Scientist: The site on this AIG2-like gamma-glutamyl cyclotransferase from Alphaproteobacteria is largely helical and mixes hydrophobic side chains with amides and charges. How does a nanobody cover the greasy parts while satisfying the polar groups beside them?

The target sequence is: MTSGSAGDKPERVWGFYYGGLINPKVMQQLGMAPAAQDVAMLPGYELQISPLMNLVRNDRQAAYGLLLLLTHDEIAHVYGQLKAKYYPYPVLARDREGRERAALCYLLPKLEPGQAEAQYVTNLLEPATALGFPGWYLDRIRSFLPR

The starting nanobody is: EVQLVESGGGLVQPGGSLRLSCAASGRTSSLQIYAWFRQAPGQEREFVAGILRIDDFTLYADSVRGRFTNSRDNSKNTLYLQMNSLRAEDTAVYYCAADDDLGTNIRDPHSDELYWGQGTLVTVSS

Folding the sequences together gives this model.
Amino acid sequence: MTSGSAGDKPERVWGFYYGGLINPKVMQQLGMAPAAQDVAMLPGYELQISPLMNLVRNDRQAAYGLLLLLTHDEIAHVYGQLKAKYYPYPVLARDREGRERAALCYLLPKLEPGQAEAQYVTNLLEPATALGFPGWYLDRIRSFLPR
Amino acid sequence: EVQLVESGGGLVQPGGSLRLSCAASGRTSSLQIYAWFRQAPGQEREFVAGILRIDDFTLYADSVRGRFTNSRDNSKNTLYLQMNSLRAEDTAVYYCAADDDLGTNIRDPHSDELYWGQGTLVTVSS
Repeated sequence: MTSGSAGDKPERVWGFYYGGLINPKVMQQLGMAPAAQDVAMLPGYELQISPLMNLVRNDRQAAYGLLLLLTHDEIAHVYGQLKAKYYPYPVLARDREGRERAALCYLLPKLEPGQAEAQYVTNLLEPATALGFPGWYLDRIRSFLPR
Repeated sequence: EVQLVESGGGLVQPGGSLRLSCAASGRTSSLQIYAWFRQAPGQEREFVAGILRIDDFTLYADSVRGRFTNSRDNSKNTLYLQMNSLRAEDTAVYYCAADDDLGTNIRDPHSDELYWGQGTLVTVSS
């Protein structure tokens, strides 16, 4: 964790997180301490898991997740250790009260074809349910379970 | 029902490198967390590195950060620990551990819920 040379507090960035970080057990294991968090929706994006978590543009769809206010060091720990290289894209997320917030959303520009691991999909359902994501979105998540 | 078998330990000089492997067998499809621990003679077992199956997030003890790399090969059900820039204080028996509950404290060497391997000895000495 670094202090900015211009101030006493580390700079923090809003991000929209739609994968493992929506699970509080993951945040606990990683030692993450977001300064703020909100449940949010991201219009114009559609969930994909093939096999890695991603969002793709679809103007008729939306994705659900968490807005997390994290330091640059925390973000680097999350994404710097992943096998696949995710890239930040600016997005406008919407909280439960309809307020828009600018955030970074990390996406894969291209996915190889593949199937999600069943354990990963089932483990996402518990936190998604606890966060109050709508039933149609939970059904979308379930649709990635292998037959 | 899960079995973990470590290999790759040995004698190495300070500044050297070793790569440890942990082969998992049995009902491995349910595993959620993987970790390496180590225990020097007369010391408590301590967390070294971990990996969460979800998104392959990795974790490191401060004492090894930047020197050790934890990784996983899902196709071989194998966990690796690449150890570089080894020091005398890295001398220990290294244990592989795993569990099927993402809520298990991966850093707690006394957790009753972890599956444990038998250990592999790493000696760093001139």

Colleague: All structures and binding effects here are computed, not measured. Residues are numbered sequentially along each chain, without an antibody numbering scheme.

Scientist: What does I54V do in CDR2?

Colleague: Predicted binding is improved, and this variant becomes the current lead. Isoleucine rests against target G20 and Y120, whereas valine, one carbon smaller, sits against G20 and V26. The shorter branched side chain may fit this spot more comfortably.

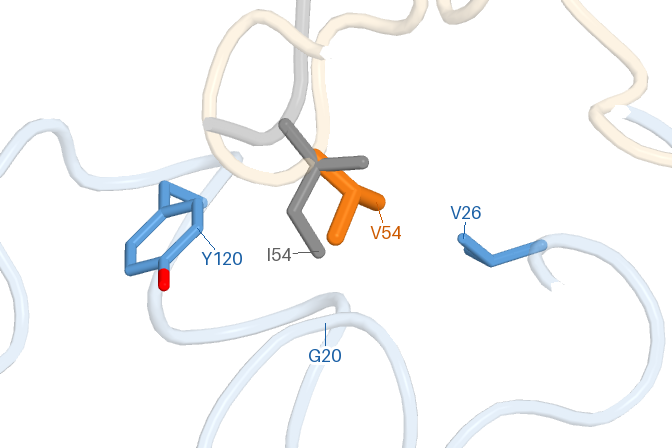
I54V with target G20, V26 and Y120, showing the old side chain in gray, the new one in orange and target residues in blue. The close-ups each come from a single predicted structure, whose polar contacts are dashed; a bond that most other predictions lack is treated as absent in the text.

Scientist: And S30L, in CDR1?

Colleague: It scores about level with the current lead, so serine stays. Serine has no lasting contact, and leucine only grazes target Q119, probably burying too little surface to matter.

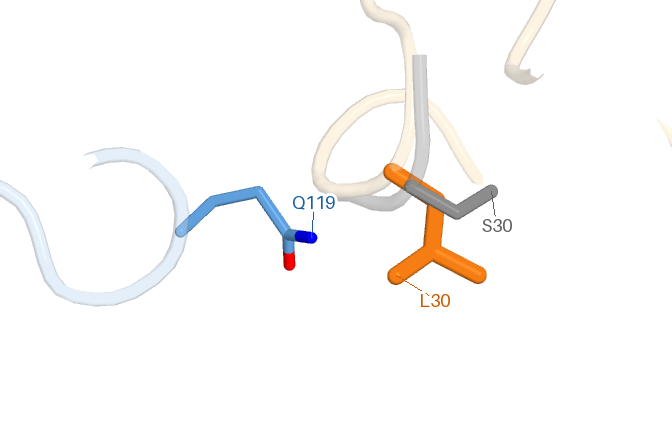
S30L beside target Q119.

Scientist: How does L102Y fare in CDR3?

Colleague: Predicted binding is reduced, and leucine is kept. It lies against target K25 while its backbone hydrogen-bonds to Q29. The tyrosine variant cannot be placed reliably, so a poor fit for the larger ring is only a guess.

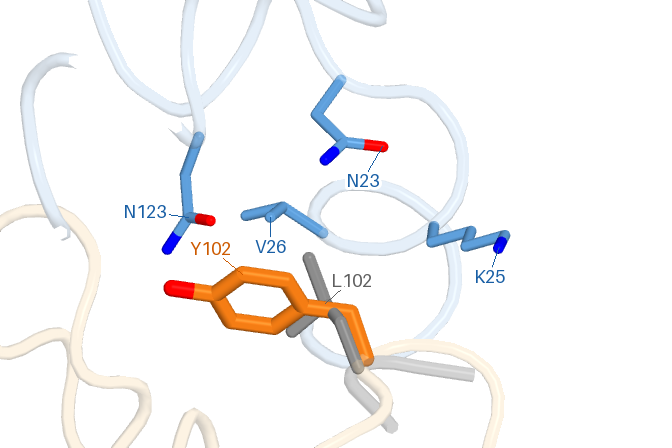
L102Y with target N23, K25, V26 and N123.

Scientist: What about D55M+L102Y+N105G, spanning CDR2 and CDR3?

Colleague: That scores far below the current lead and is dropped. Besides L102's contacts, it puts at stake D55's hydrogen bonds to target Y120 and the G20 backbone, and N105's glancing touch on target Q29. No dependable pose emerges. The drop exceeds that of L102Y alone, suggesting an added cost from D55M, N105G or both.

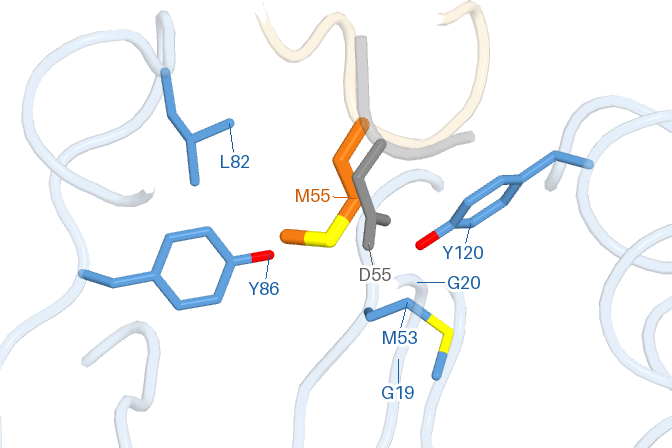
D55M with target G19, G20, M53, L82, Y86 and Y120.

Scientist: What happens with N105E by itself?

Colleague: Predicted binding is essentially unchanged, and asparagine remains. Either residue merely brushes target Q29, so the added charge seems to find no partner.

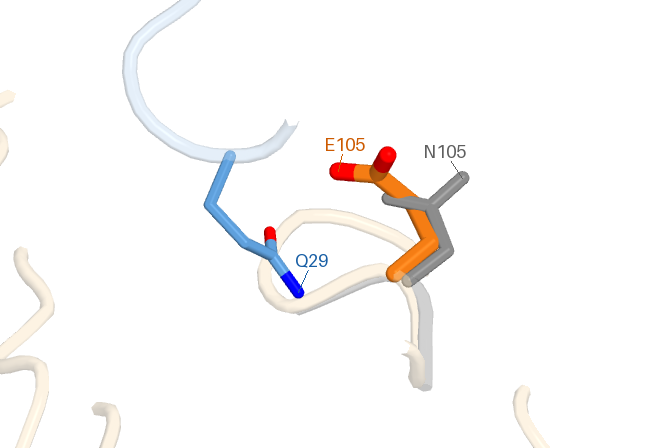
N105E near target Q29.

Scientist: Back in CDR2, what comes of L52P?

Colleague: Predicted binding is greatly reduced, so leucine stays. It nestles against target V26, Q29 and L30, while the proline variant has no trustworthy placement. Proline offers less hydrophobic reach and constrains the backbone, and either could be responsible.

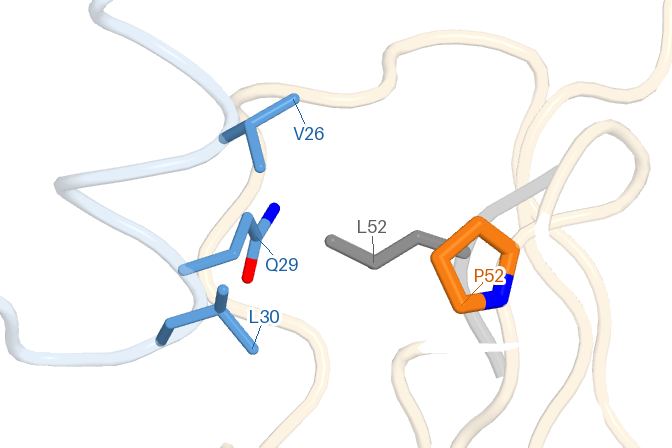
L52P, overlaid on the earlier design's pose, with target V26, Q29 and L30.

Scientist: And T58V, further along that loop?

Colleague: The variant scores about the same and is not adopted. Threonine hydrogen-bonds to target Q81 through both backbone and side chain, whereas the similarly shaped valine simply leans on it. A salt bridge also appears between binder D101 and target K25, so losses and gains may cancel.

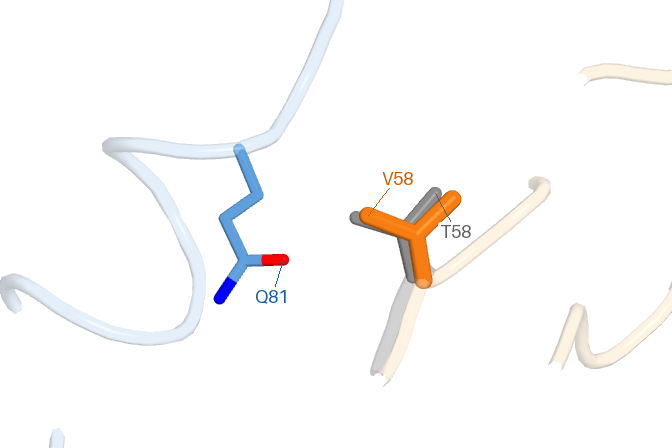
T58V beside target Q81.

Scientist: What is the effect of Q32S in CDR1?

Colleague: It falls far below the current lead, which keeps its glutamine. Q32 hydrogen-bonds to target N123, and serine may be too short to reach. That remains an inference, because the variant's pose is uncertain.

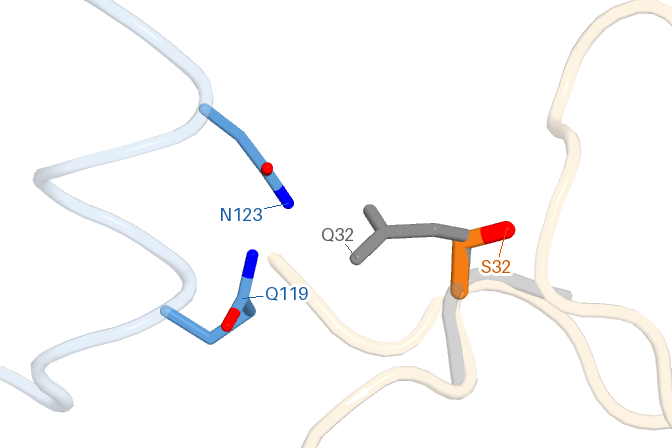
Q32S, overlaid on the earlier design's pose, with target Q119 and N123.

Scientist: F57H exchanges one ring for another in CDR2. How does it compare?

Colleague: Predicted binding is reduced, and phenylalanine is retained. It covers a hydrophobic patch made of target G20, L21, V26, L30, V78 and L82. Histidine keeps L30, V78 and L82 and hydrogen-bonds to the V78 backbone. Its neighbours loosen, though: binder L52 loses target V26, and binder V54 and D55 lose their contacts with target G20. The smaller, more polar ring apparently suits the patch less well, even with binder D101 gaining a salt bridge to target K25.

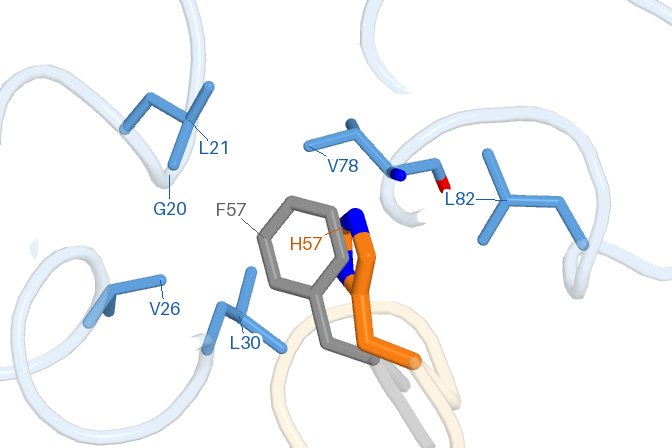
F57H with target G20, L21, V26, L30, V78 and L82.

Scientist: What about D55E?

Colleague: This variant scores above the current lead and replaces it. Both acids hydrogen-bond to the target's G20 backbone and Y120, and both rest against that tyrosine. The contacts therefore don't explain the gain, although the extra methylene might allow a more relaxed geometry.

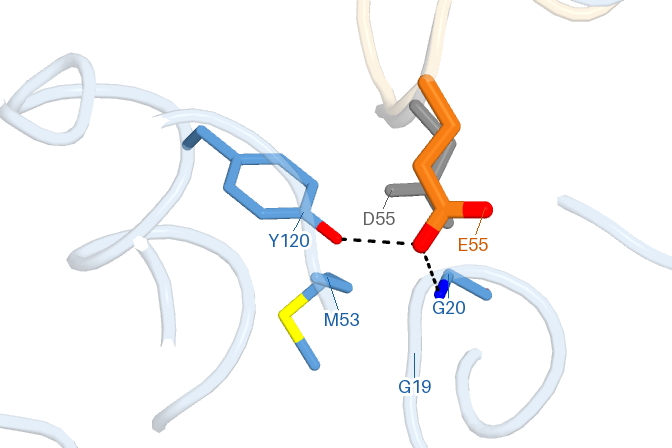
D55E with target G19, G20, M53 and Y120.

Scientist: How does L31F+R53L+L114F do, with a substitution in each CDR?

Colleague: Predicted binding is improved, and all three are carried forward. Binder position 31, previously without a stable contact, gains a backbone hydrogen bond to target Q119. Binder position 53 trades a salt bridge with target E117 for a backbone hydrogen bond to N123. Position 114 has no lasting contact either way.

The rest of CDR2 adjusts too. V54 and E55 leave target Y120 and meet target N123 and M53, respectively, while binder D56 now hydrogen-bonds to Y120. The loop may be better seated, but this variant alone cannot assign credit to any one substitution.

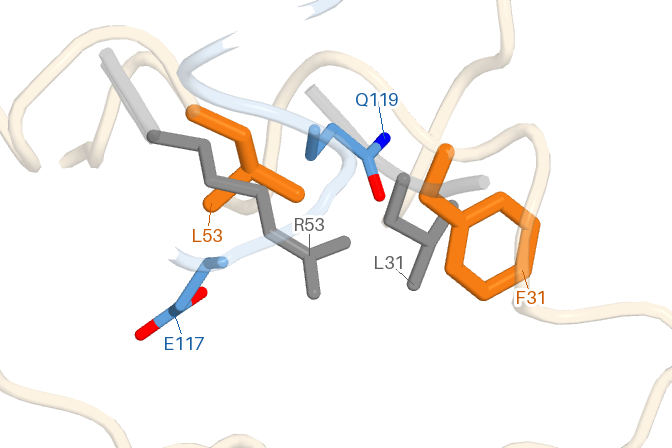
R53L and L31F with target E117 and Q119.

Scientist: And F31Q+L53Y+D101G?

Colleague: It scores far below the current lead and is discarded. Q31 loses the backbone bond to target Q119, Y53 bonds to target E117 instead of N123, and G101 cannot make the salt bridge that D101 has with target K25. Binder V54 also loses target G20 and binder D56 loses target Y120, though E55 picks up target G19. With so much changing, no single cause can be identified.

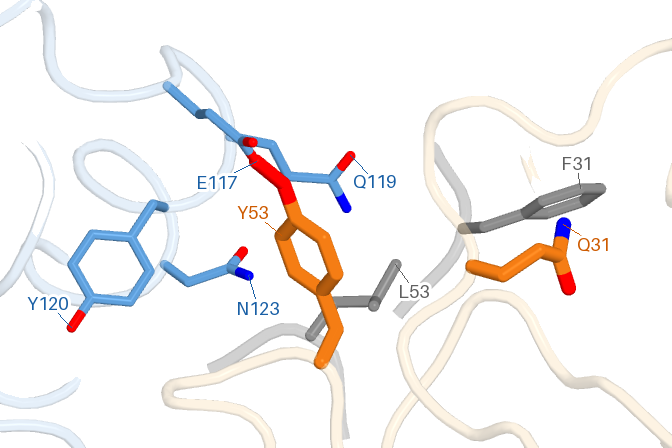
L53Y and F31Q with target E117, Q119, Y120 and N123.

Scientist: What does E55Y give?

Colleague: A large reduction in predicted binding, so glutamate stays. Tyrosine lies against target G20 and M53 but lacks glutamate's hydrogen bond to the G20 backbone. Binder L53 also loses its bond to target N123, and V54 comes away from target G20. The bulky ring may be displacing the loop.

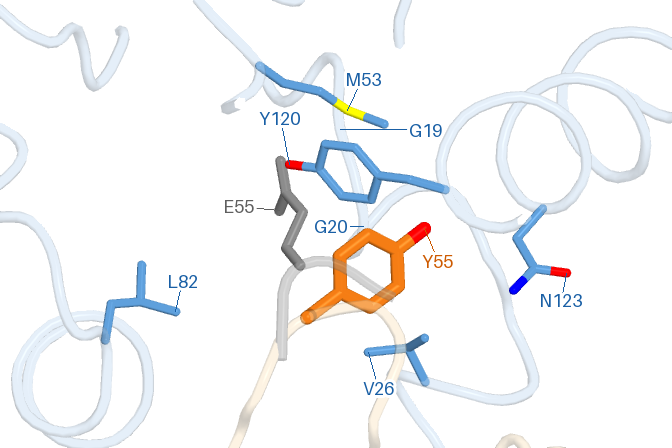
E55Y with target G19, G20, V26, M53, L82, Y120 and N123.

Scientist: And next door, D56L?

Colleague: Predicted binding is sharply reduced, and aspartate is kept. Its hydrogen bond to target Y120 gives way to faint contact with Q81 and Y120. Leucine seems to remove a useful polar link while offering little packing in return.

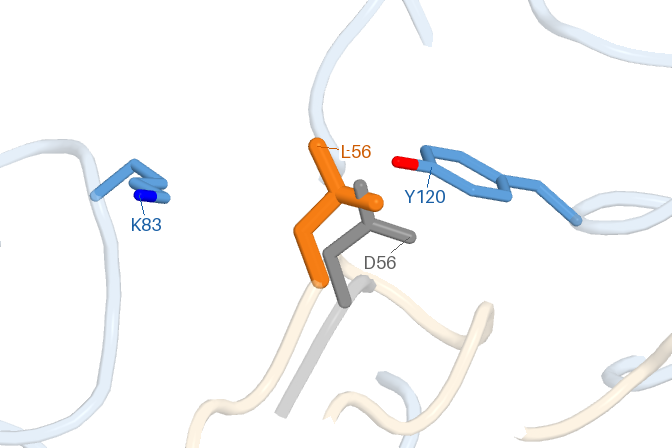
D56L with target K83 and Y120.

Scientist: F31L restores the starting residue in CDR1. What follows?

Colleague: Predicted binding is about unchanged, and F31 remains. The backbone bond to target Q119 fades to a light touch at no clear cost. This suggests that the earlier triple substitution owes its gain more to R53L or L114F. R53L is the likelier, being at the interface, but neither is tested alone.

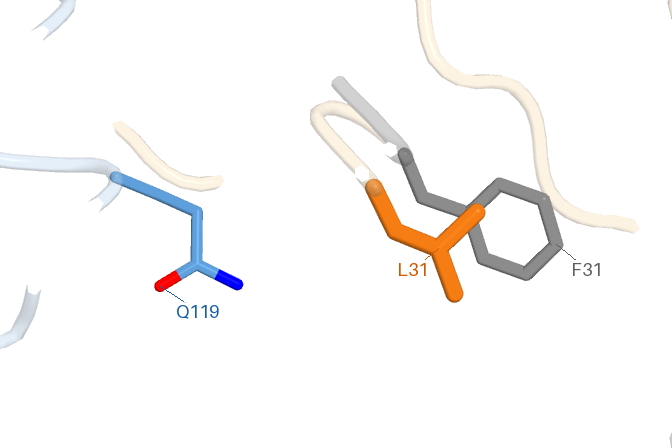
F31L beside target Q119.

Scientist: What about reversing a charge with E55K?

Colleague: The variant lands far below the current lead and is set aside. Lysine gives up the target's G20 backbone and M53 to hydrogen-bond and pack with Y86, and framework N74 of the binder loses target E117. Together with the aspartate and tyrosine results, this suggests that the spot prefers a carboxylate, which can accept a backbone hydrogen bond as lysine's amine cannot.

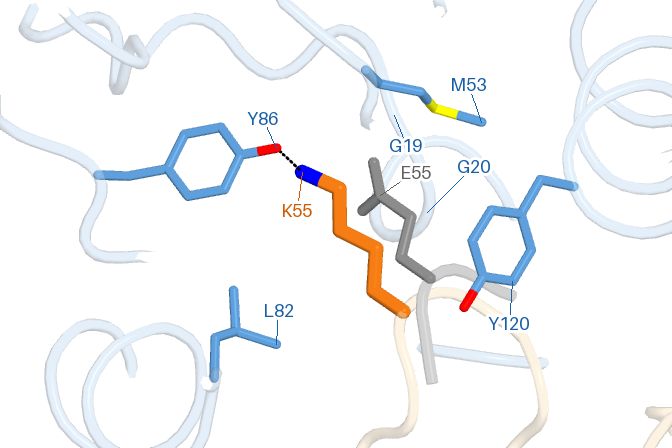
E55K with target G19, G20, M53, L82, Y86 and Y120.

Scientist: Which design comes out best overall?

Colleague: The one carrying L31F+R53L+I54V+D55E+L114F. It scores far above the start in predicted binding, with moderate confidence in its modelled interface.

Its sequence is: EVQLVESGGGLVQPGGSLRLSCAASGRTSSFQIYAWFRQAPGQEREFVAGILLVEDFTLYADSVRGRFTNSRDNSKNTLYLQMNSLRAEDTAVYYCAADDDLGTNIRDPHSDEFYWGQGTLVTVSS

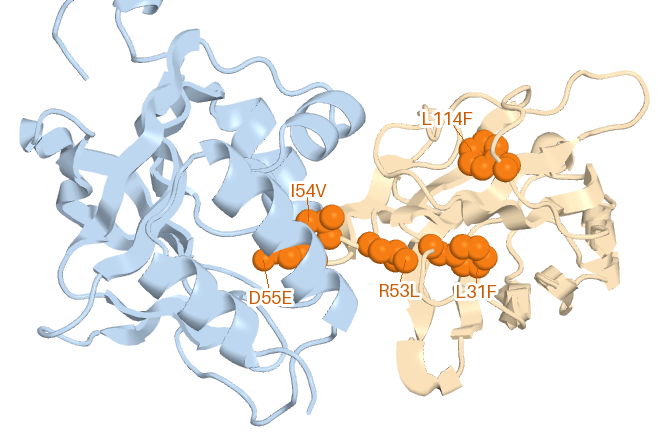
The whole final complex, with the target in pale blue, the binder in pale orange and side chains that differ from the start as orange spheres.

Scientist: So what does this target want from a binder?

Colleague: The predictions favor a CDR2 that pairs hydrophobic packing with acidic hydrogen-bond acceptors. Binder L52 and F57 together cover target V26, L30, V78 and L82, with a compact V54 beside target G20. Glutamate at 55 reaches the G20 backbone, and aspartate at 56 engages target Y120. Binder Q32 and the backbone of L53 hold target N123, while CDR3, including L102, meets target K25 and Q29.

They disfavor proline at binder position 52, histidine at 57, serine at 32, tyrosine at 102, tyrosine or lysine at 55, and leucine at 56. Positions 30, 31, 58 and 105 tolerate the single substitutions tried. At the core, the predictions favor small adjustments in size that preserve each side chain's chemistry.